Target, the uncharacterized exonuclease domain-containing protein At3g15140 from Arabidopsis thaliana: MASAFSAFRVSLSRISPFRDTRFSYPATLALAHTKRIMCNSSHSVSPSPSPSDFSSSSSSSSSSPSTFSLMETSENARWRPMCLYYTHGKCTKMDDPAHLEIFNHDCSKELRVAAADLERKKSQEFNFFLVIDLEGKVEILEFPILIVDAKTMEVVDLFHRFVRPTKMSEQAINKYIEGKYGELGVDRVWHDTAIPFKQVVEEFEVWLAEHDLWDKDTDWGLNDAAFVTCGNWDIKTKIPEQCVVSNINLPPYFMEWINLKDVYLNFYGREARGMVSMMRQCGIKLMGSHHLGIDDTKNITRVVQRMLSEGAVLKLTARRSKSNMRNVEFLFKNRIK

Starting nanobody, numbered sequentially along its chain: QVQLVESGGGLVQAGGSLRLSCAASGFTFSDYTMAWFRRAPGKEREFVAAISKSGGETFYTDSVKGRFTISRDHAKNTVSLQMNSLRPEDTAVYYCAAEYKAKYSGEHDEWEMWGQGTRVTVSA

Co-folded model of the target and the binder:
């Protein structure tokens, strides 16, 4: 087995098999790290207006404020693909310097927040936003989530799983995965790590509980948090369809969500019909691969951070009816048509 | 710059046929799922048909199955909709759409790129 993204290094094809006992942290240790912000690179050390990062004035005689504004560009940090074994909590190469140089093991790398970004931010009704962007045409193939702290705009953690279909023939799966993920070695990571949707939900609920975002006593929705999607389809349509396929009940935390496109329309007074359009209108350069759900989720998060920094207030846009969960109430009059 | 330009609309009698075409430019055509939507007067856009990146899979709304055929030509960067056995209720503006995620969603707000549309009128 290889943990390789073949587009970057074929050498990763010699990497330890997924079943290697060195591959995974012990469950107790992994849970502890997840709770303490697996992506906690708190790169905005202080959200205060006092820029201790501005300490360039103390030691570097050539410090420049423009250098900090450029820290949001690729100029200061070379982009590296996420290690997809790491995003699943299954990377066995965490102590290999050559591996760490090739693959990003910091989920917040391109999502850092500068102190100036907080100057116009407004109070939010939620403590956290869970940005989600599902992949898959027939059944879900990828389940990526990023937690954003609504106060600081920092990325807190991620939950990422590849999902194995149960209703497609093995031949159909192989053809589809090769077509979708075959370049760059992502198809091999998918085959090595993909698990059934029912198991993904079980692991997700453990992860939610570790963050105090939901537990079995939570009646409806998330605890002081909301899902953010780019469009309605993922939560409105795809999740219920997948639950039927997987023979599980629709989880109560999927009963309401924020469609970022509707918030975007109301905040800026202009329509953007998708992630790329929102990013273009905001002047945000797309990073990573369009076809990889974790990369799309990171890019959507960059739009969320921009909107928050400009004073947007993210509110629920859609909710299922308690009397008939197939019915969706849209809460904004002005929405994408 | 990205463009989707529809053509081939017009007035046709019930039972007749039309072929719509959509020329794509400004993006890598082979990386995108292509679709046709339509909007009848006073209604929202509704899904008609979609075709996969490779052209190997097609999807149709129930009301057009067996009558409409979607196809794509990678050499010409075009997607086409052959519409046979047309009915008055097929009267609409027809839109070409593109999306890279291959979700095949019937939700029009899930499609990012759009043409300006071509009008099809089917007389009784």
């Amino acid at each position: 087995m290889a943990s390789a993204f073949s587009a970057f290094r074929v050498s990763l094809s010699r990497i330890s098999p997924f079943r290697d006992t060195r591959f995974s942290y012990p469950a107790t240790l992994a849970l502890a790290h997840t709770k303490r912000i697996m992506c906690n690179s708190s790169h905005s050390v202080s959200p205060s207006p006092s820029p201790s990062d501005f300490s360039s004035s103390s030691s570097s005689s050539s410090s420049s404020p423009s250098t900090f504004s450029l820290m949001e560009t690729s100029e200061n940090a070379r982009w590296r693909p996420m290690c997809l074994y790491y995003t699943h909590g299954k990377c066995t190469k965490m102590d290999d310097p050559a591996h760490l140089e090739i693959f990003n093991h910091d989920c917040s790398k391109e999502l850092r927040v500068a102190a100036a970004d907080l100057e116009r931010k407004k109070s939010q009704e939620f403590n956290f936003f869970l940005v989600i962007d599902l992949e898959g045409k027939v059944e879900i193939l990828e389940f990526p989530i990023l937690i954003v702290d609504a106060k600081t705009m920092e990325v807190v953690d991620l939950f990422h799983r590849f999902v194995r279909p149960t209703k497609m023939s093995e031949q159909a799966i192989n053809k589809y995965i090769e077509g979708k993920y075959g370049e760059l070695g992502v198809d091999r990571v998918w085959h090595d790590t993909a698990i059934p949707f029912k198991q993904v939900v079980e692991e997700f609920e453990v992860w939610l509980a570790e963050h105090d975002l939901w537990d079995k006593d939570t009646d409806w929705g998330l605890n002081d948090a909301a899902f953010v999607t780019c469009g309605n389809w993922d939560i409105k349509t795809k999740i219920p369809e997948q639950c039927v396929v997987s023979n599980i009940n629709l989880p109560p935390y999927f009963m309401e969500w924020i469609n970022l496109k509707d918030v975007y329309l109301n905040f800026y007074g202009r329509e953007a019909r998708g992630m790329v359009s929102m990013m273009r209108q905001c002047g945000i350069k797309l990073m990573g691969s369009h076809h990889l759900g974790i990369d799309d989720t990171k890019n959507i998060t960059r739009v969320v951070q921009r909107m928050l920094s400009e004073g947007a207030v993210l509110k629920l846009t859609a909710r299922r009816s308690k009397s008939n969960m197939r019915n969706v109430e849209f809460l904004f009059k002005n929405r994408i048509k | 710059q990205v463009q989707l330009v529809e053509s081939g609309g017009g007035l046709v009698q019930a039972g007749g046929s039309l072929r719509l075409s959509c020329a794509a430019s400004g993006f890598t055509f082979s990386d995108y799922t292509m679709a046709w939507f339509r909007r009848a007067p006073g209604k929202e856009r509704e899904f008609v048909a979609a075709i996969s990146k490779s052209g190997g899979e097609t999807f149709y709304t129930d009301s057009v199955k067996g009558r409409f055929t979607i196809s794509r030509d990678h050499a010409k960067n075009t997607v086409s909709l052959q519409m046979n056995s047309l009915r008055p209720e097929d009267t609409a503006v027809y839109y070409c759409a593109a999306e890279y995620k291959a979700k095949y969603s019937g939700e029009h707000d899930e499609w990012e790129m759009w043409g300006q549309g071509t009008r099809v009128t089917v007389s009784a």

All structures here are modelled, and all effects on binding are predicted from them rather than measured.

## Trial 1

Problem: Tighter or looser binding after Glu107→His/His108→Gln in the binder's CDR3?

Solution: Looser, by prediction. Glu107 forms a salt bridge with target Lys236, while His108 hydrogen-bonds to target Arg273 and the Lys337 backbone. A mostly neutral histidine is probably a poor replacement for the acid, but the variant has no reliable pose to show this. The starting design remains the template.

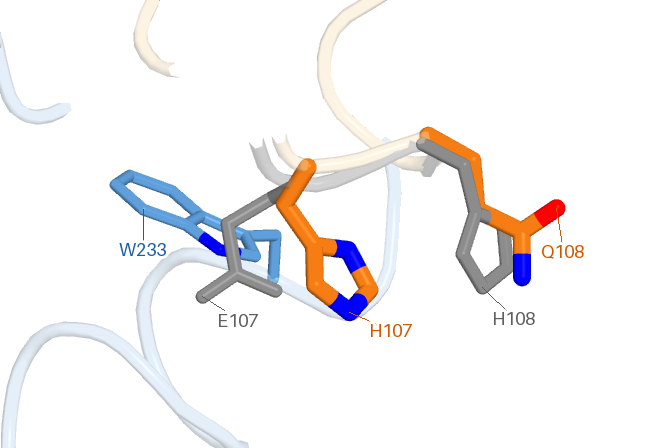
Glu107→His/His108→Gln near target Trp233, with the old binder overlaid on the new pose, old side chains gray, new ones orange and target residues blue. Each close-up shows one of several predicted models, with close polar atoms joined by dashes; the description keeps to bonds found in a majority of the models.

## Trial 2

Problem: What is the expected affinity change for Ser105→Thr/Asp109→Ser in CDR3?

Solution: A large increase, and this becomes the template. Thr105 rests against target Trp233, as serine did. Ser109 gives up aspartate's hydrogen bond to target Asn232, keeps its backbone bond to Lys261, and touches Lys337 as well as Ile336.

The binder also shifts. Its Lys101 gains a hydrogen bond to the target's Leu134 backbone, and its Trp111 and Glu112 engage target Arg273 as framework Trp114 lets go. A smaller, neutral residue at 109 may let the loop settle better, though neither substitution is tested alone.

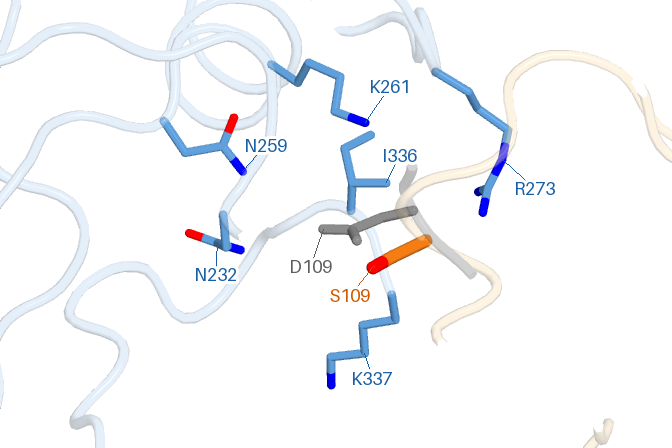
Asp109→Ser among target Asn232, Lys261, Ile336 and Lys337.

## Trial 3

Problem: Any binding benefit from Tyr32→Leu/Glu112→Phe, in CDR1 and CDR3?

Solution: None. It is a severe predicted liability, so the template stays. Tyr32 only grazes target Val276, whereas Glu112 hydrogen-bonds to target Ser277 and the backbone of Val276 and Ser277. A phenyl ring cannot make such bonds, which may explain why the variant finds no convincing placement.

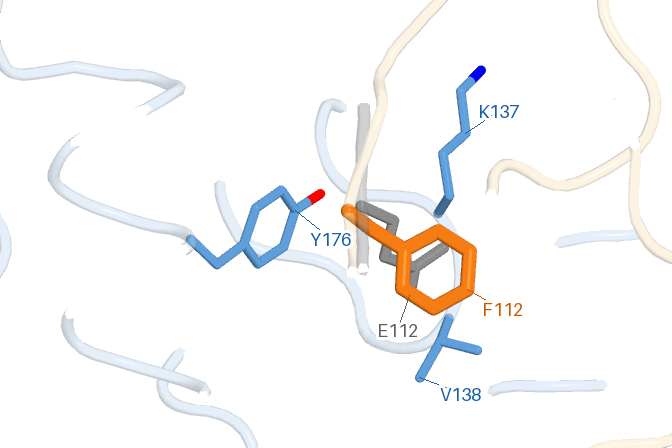
Glu112→Phe with target Lys137, Val138 and Tyr176, the old binder overlaid on the new pose.

## Trial 4

Problem: Is binding tighter or looser after Lys101→Ser in CDR3?

Solution: Much looser in the prediction, and the template keeps Lys101. This lysine pairs with target Asp133 and hydrogen-bonds to the Leu134 backbone. Serine presumably lacks both the reach and the charge for this acidic site, and the substitution alone leaves the pose uncertain.

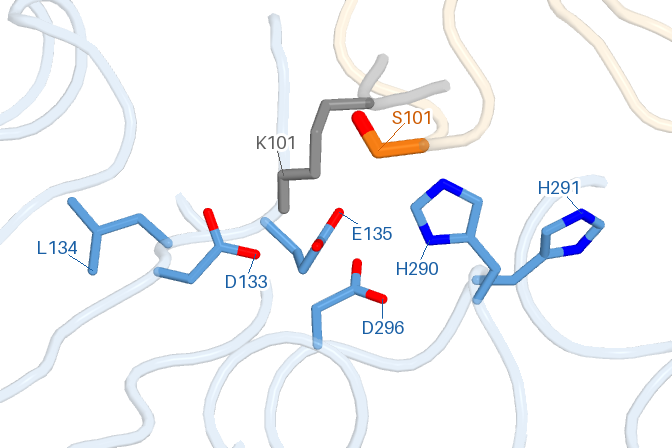
Lys101→Ser beside target Asp133, Leu134, Glu135 and Asp296.

## Trial 5

Problem: How is affinity expected to change with Tyr100→Phe/Glu112→Tyr in CDR3?

Solution: It falls sharply, and the template stands. Tyr100 lies against target Met275, Val276, Leu286 and His291, and phenylalanine keeps its ring but drops the hydroxyl. Position 112 again trades an acid for a bulky ring beside target Ser277. That seems the likelier trouble, but the paired substitutions and unreliable pose leave the cause open.

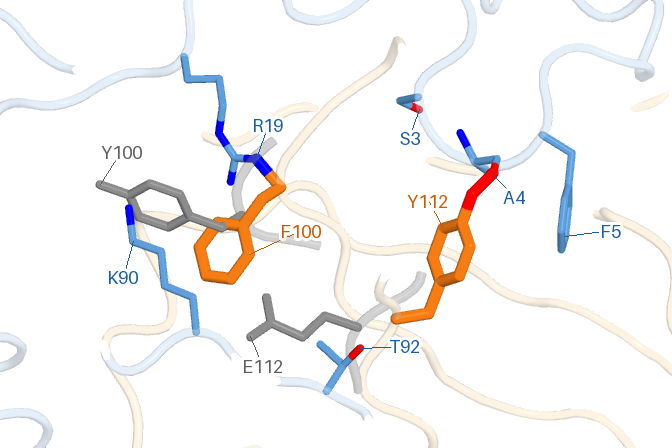
Tyr100→Phe/Glu112→Tyr with target Phe5, Arg19 and Lys90, the old binder overlaid on the new pose.

## Trial 6

Problem: Does binding benefit from Thr105→Lys in CDR3?

Solution: No. Predicted binding suffers badly, and Thr105 stays. Threonine sits against target Trp233, as serine did earlier, but lysine yields no dependable pose. A long, positive side chain may fit poorly where these small, neutral ones are accommodated.

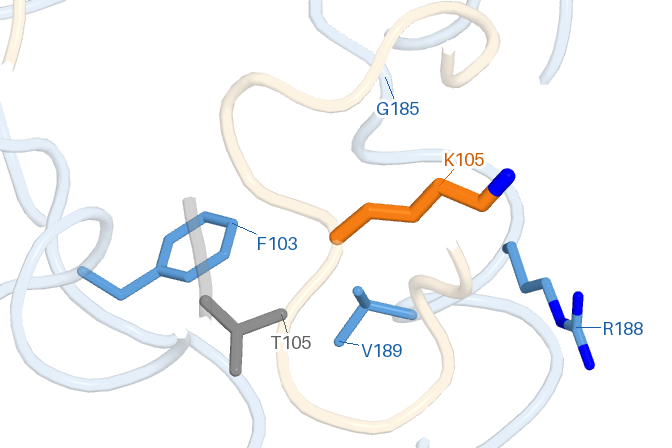
Thr105→Lys with target Phe103, Arg188 and Val189, the old binder overlaid on the new pose.

## Trial 7

Problem: Tighter or looser after Asp31→Phe/Tyr100→Met, in CDR1 and CDR3?

Solution: Far looser, as computed, so the template is unchanged. Asp31 bonds to target His291 through its own backbone, which phenylalanine could in principle also do. Flexible methionine may cover target Met275, Val276, Leu286 and His291 less well than tyrosine's ring, though the new pose is too uncertain to tell.

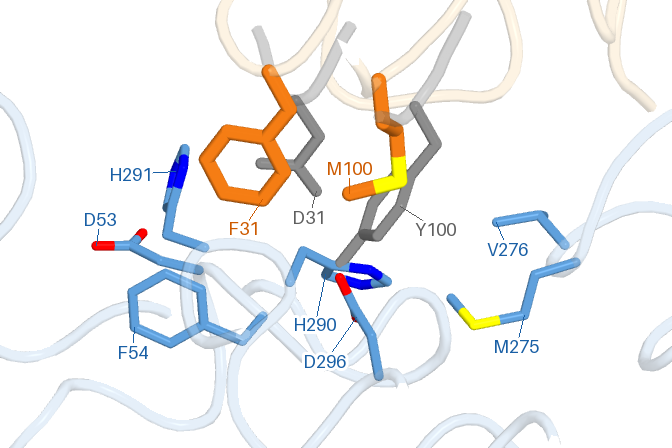
Asp31→Phe/Tyr100→Met with target Phe54, Met275, Val276 and His291.

## Trial 8

Problem: What affinity change is expected from Lys53→Arg/Tyr100→Trp, in CDR2 and CDR3?

Solution: An increase, and both enter the template. Lys53 only brushes target His291, while Arg53 lies against it and forms a hydrogen bond, despite nearing the like charge of target Lys180. Trp100 keeps tyrosine's packing partners and adds a hydrogen bond to target Asp296. Its indole plausibly suits a hydrophobic patch with a polar edge, but either substitution could supply the gain.

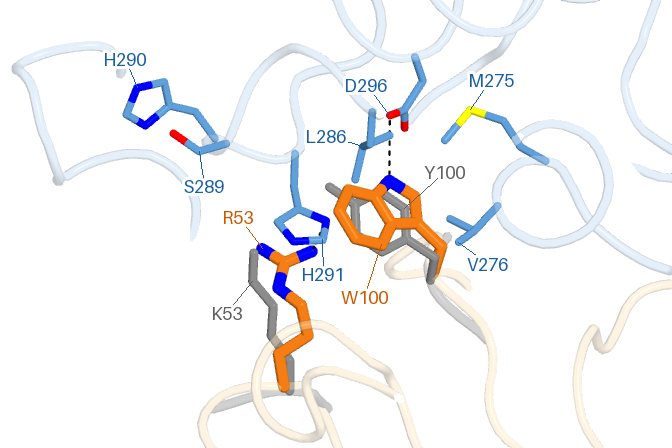
Lys53→Arg/Tyr100→Trp with target Met275, Val276, Leu286, His291 and Asp296.

## Trial 9

Problem: Any benefit to binding from Ala102→Ser/Trp111→Gln in CDR3?

Solution: None. The predicted cost is large, and the template holds. Ala102 makes only glancing contact with target Glu135, Gly136 and Lys180, and Trp111 uses its backbone to bond to target Arg273. These contacts do not explain the loss, and the variant cannot be placed reliably.

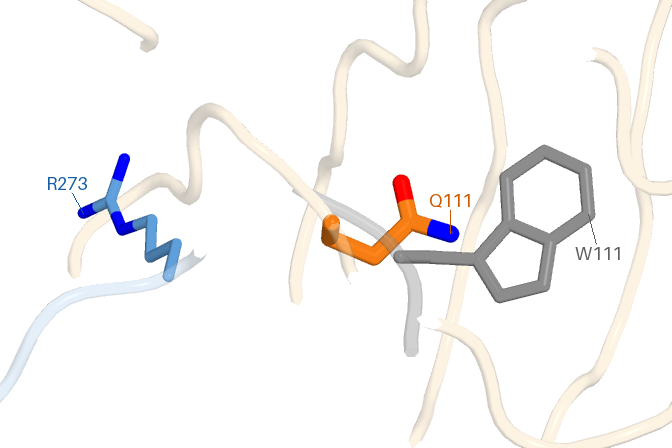
Trp111→Gln beside target Arg273.

## Trial 10

Problem: Does Arg53→Gln/Ala102→Lys, in CDR2 and CDR3, tighten or loosen binding?

Solution: It greatly loosens predicted binding, and neither substitution is kept. The arginine that engages target His291 is gone, and position 102 now carries a positive charge near target Lys180. Lost contact and repulsion are both plausible, with no trustworthy pose to distinguish them.

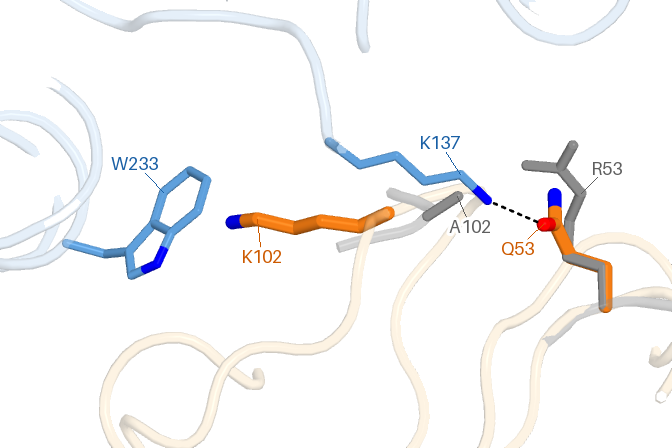
Arg53→Gln/Ala102→Lys with target Lys137 and Trp233, the old binder overlaid on the new pose.

## Trial 11

Problem: What is the expected affinity change for Arg53→Lys/Trp111→Tyr, in CDR2 and CDR3?

Solution: A steep decrease, with an uncertain pose, so the template stays. Lysine may forfeit arginine's hydrogen bond to target His291, yet earlier templates tolerate it. Suspicion therefore leans toward position 111. Although its bond to target Arg273 uses only the backbone, tryptophan's ring might support the loop's shape.

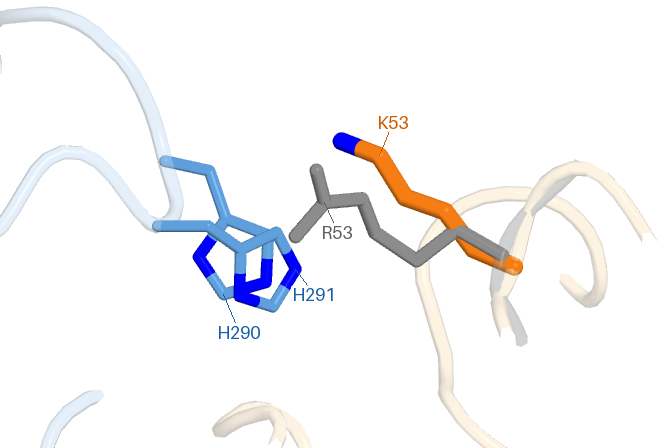
Arg53→Lys near target His290 and His291.

## Trial 12

Problem: Is there a binding benefit from Ala102→Asp/His108→Thr in CDR3?

Solution: Yes, a predicted benefit, and both join the template. Asp102 turns alanine's marginal contact with target Lys180 into a salt bridge, while Thr108 retains histidine's backbone hydrogen bond to target Arg273. The new charge pair is the likelier explanation, although it is not tested separately.

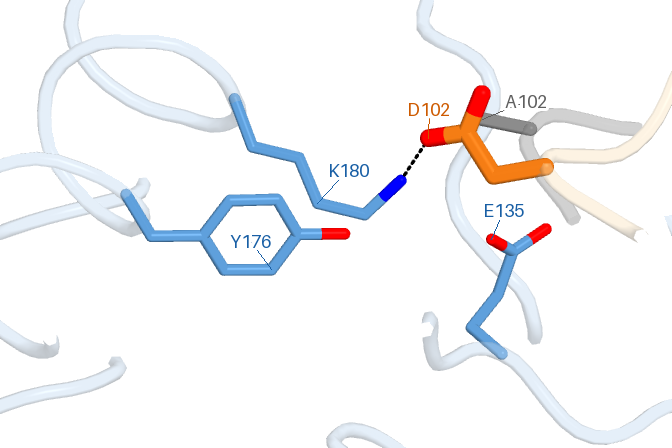
Ala102→Asp with target Glu135, Tyr176 and Lys180.

## Trial 13

Problem: Tighter or looser binding with Thr105→Val/Thr108→Asp in CDR3?

Solution: Much looser, as modelled, and the template keeps both threonines. Thr105 contacts target Trp233, and valine has a similar shape without the hydroxyl. Aspartate adds charge at 108, where the backbone bonds to target Arg273. No credible pose emerges, and the old contacts offer no clear reason.

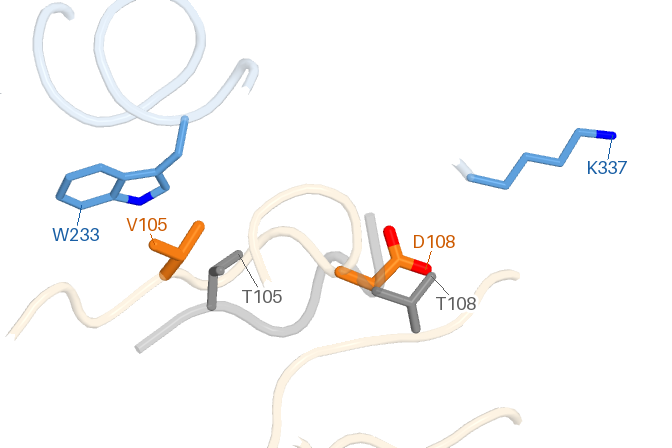
Thr105→Val/Thr108→Asp with target Trp233 and Lys337.

## Trial 14

Problem: How is affinity expected to respond to Glu57→Trp/Glu110→Phe, in CDR2 and CDR3?

Solution: With a large decrease, so the template remains. Trp57 still lies against target Lys137 and Tyr176 but loses the salt bridge to Lys137. Glu110 nestles against target Gly231, Asn232 and Trp233, bonding to the backbone of the latter two, whereas Phe110 merely skims target Lys261 and Arg273. Binder Asp31 and Trp100 also lose their hydrogen bonds to target His291. New bonds from binder Thr28 and Asp31 to the target's Ser66 backbone apparently cannot compensate.

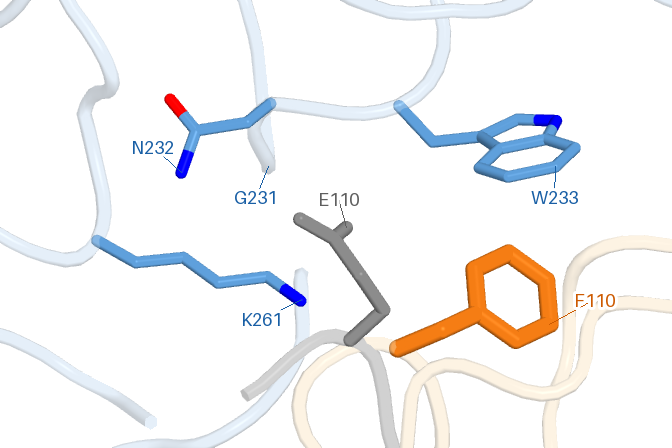
Glu110→Phe with target Gly231, Asn232, Trp233 and Lys261.

## The resulting design

The best design is the template from trial 12, predicted to bind far better than the start. It carries Lys53→Arg/Tyr100→Trp/Ala102→Asp/Ser105→Thr/His108→Thr/Asp109→Ser.

Final sequence: QVQLVESGGGLVQAGGSLRLSCAASGFTFSDYTMAWFRRAPGKEREFVAAISRSGGETFYTDSVKGRFTISRDHAKNTVSLQMNSLRPEDTAVYYCAAEWKDKYTGETSEWEMWGQGTRVTVSA

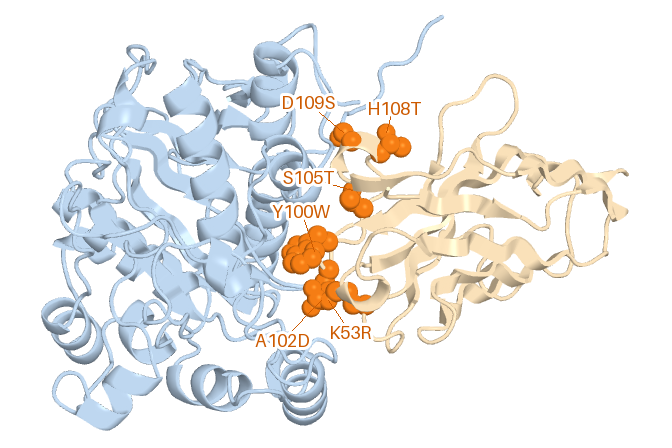
The whole final complex, with the target pale blue, the binder pale orange and side chains that differ from the start as orange spheres.

## What this target wants

The predictions favor an interface carried by CDR3, with charges matched locally. The clearest case is binder Lys101, which reaches target Asp133 and Asp234. Acids at binder positions 57, 102 and 107 pair with target Lys137, Lys180 and Lys236 respectively, while binder Glu110 and Glu112 bond to the target's backbone.

They also favor tryptophan at binder position 100 and arginine at 53 around target His291, small hydroxyl-bearing residues at 105 and 109, and retaining Trp111. They disfavor serine at 101 and lysine at 105. With less certainty, because those substitutions come in pairs, they also argue against aromatic rings at 110 or 112 and a positive charge at 102.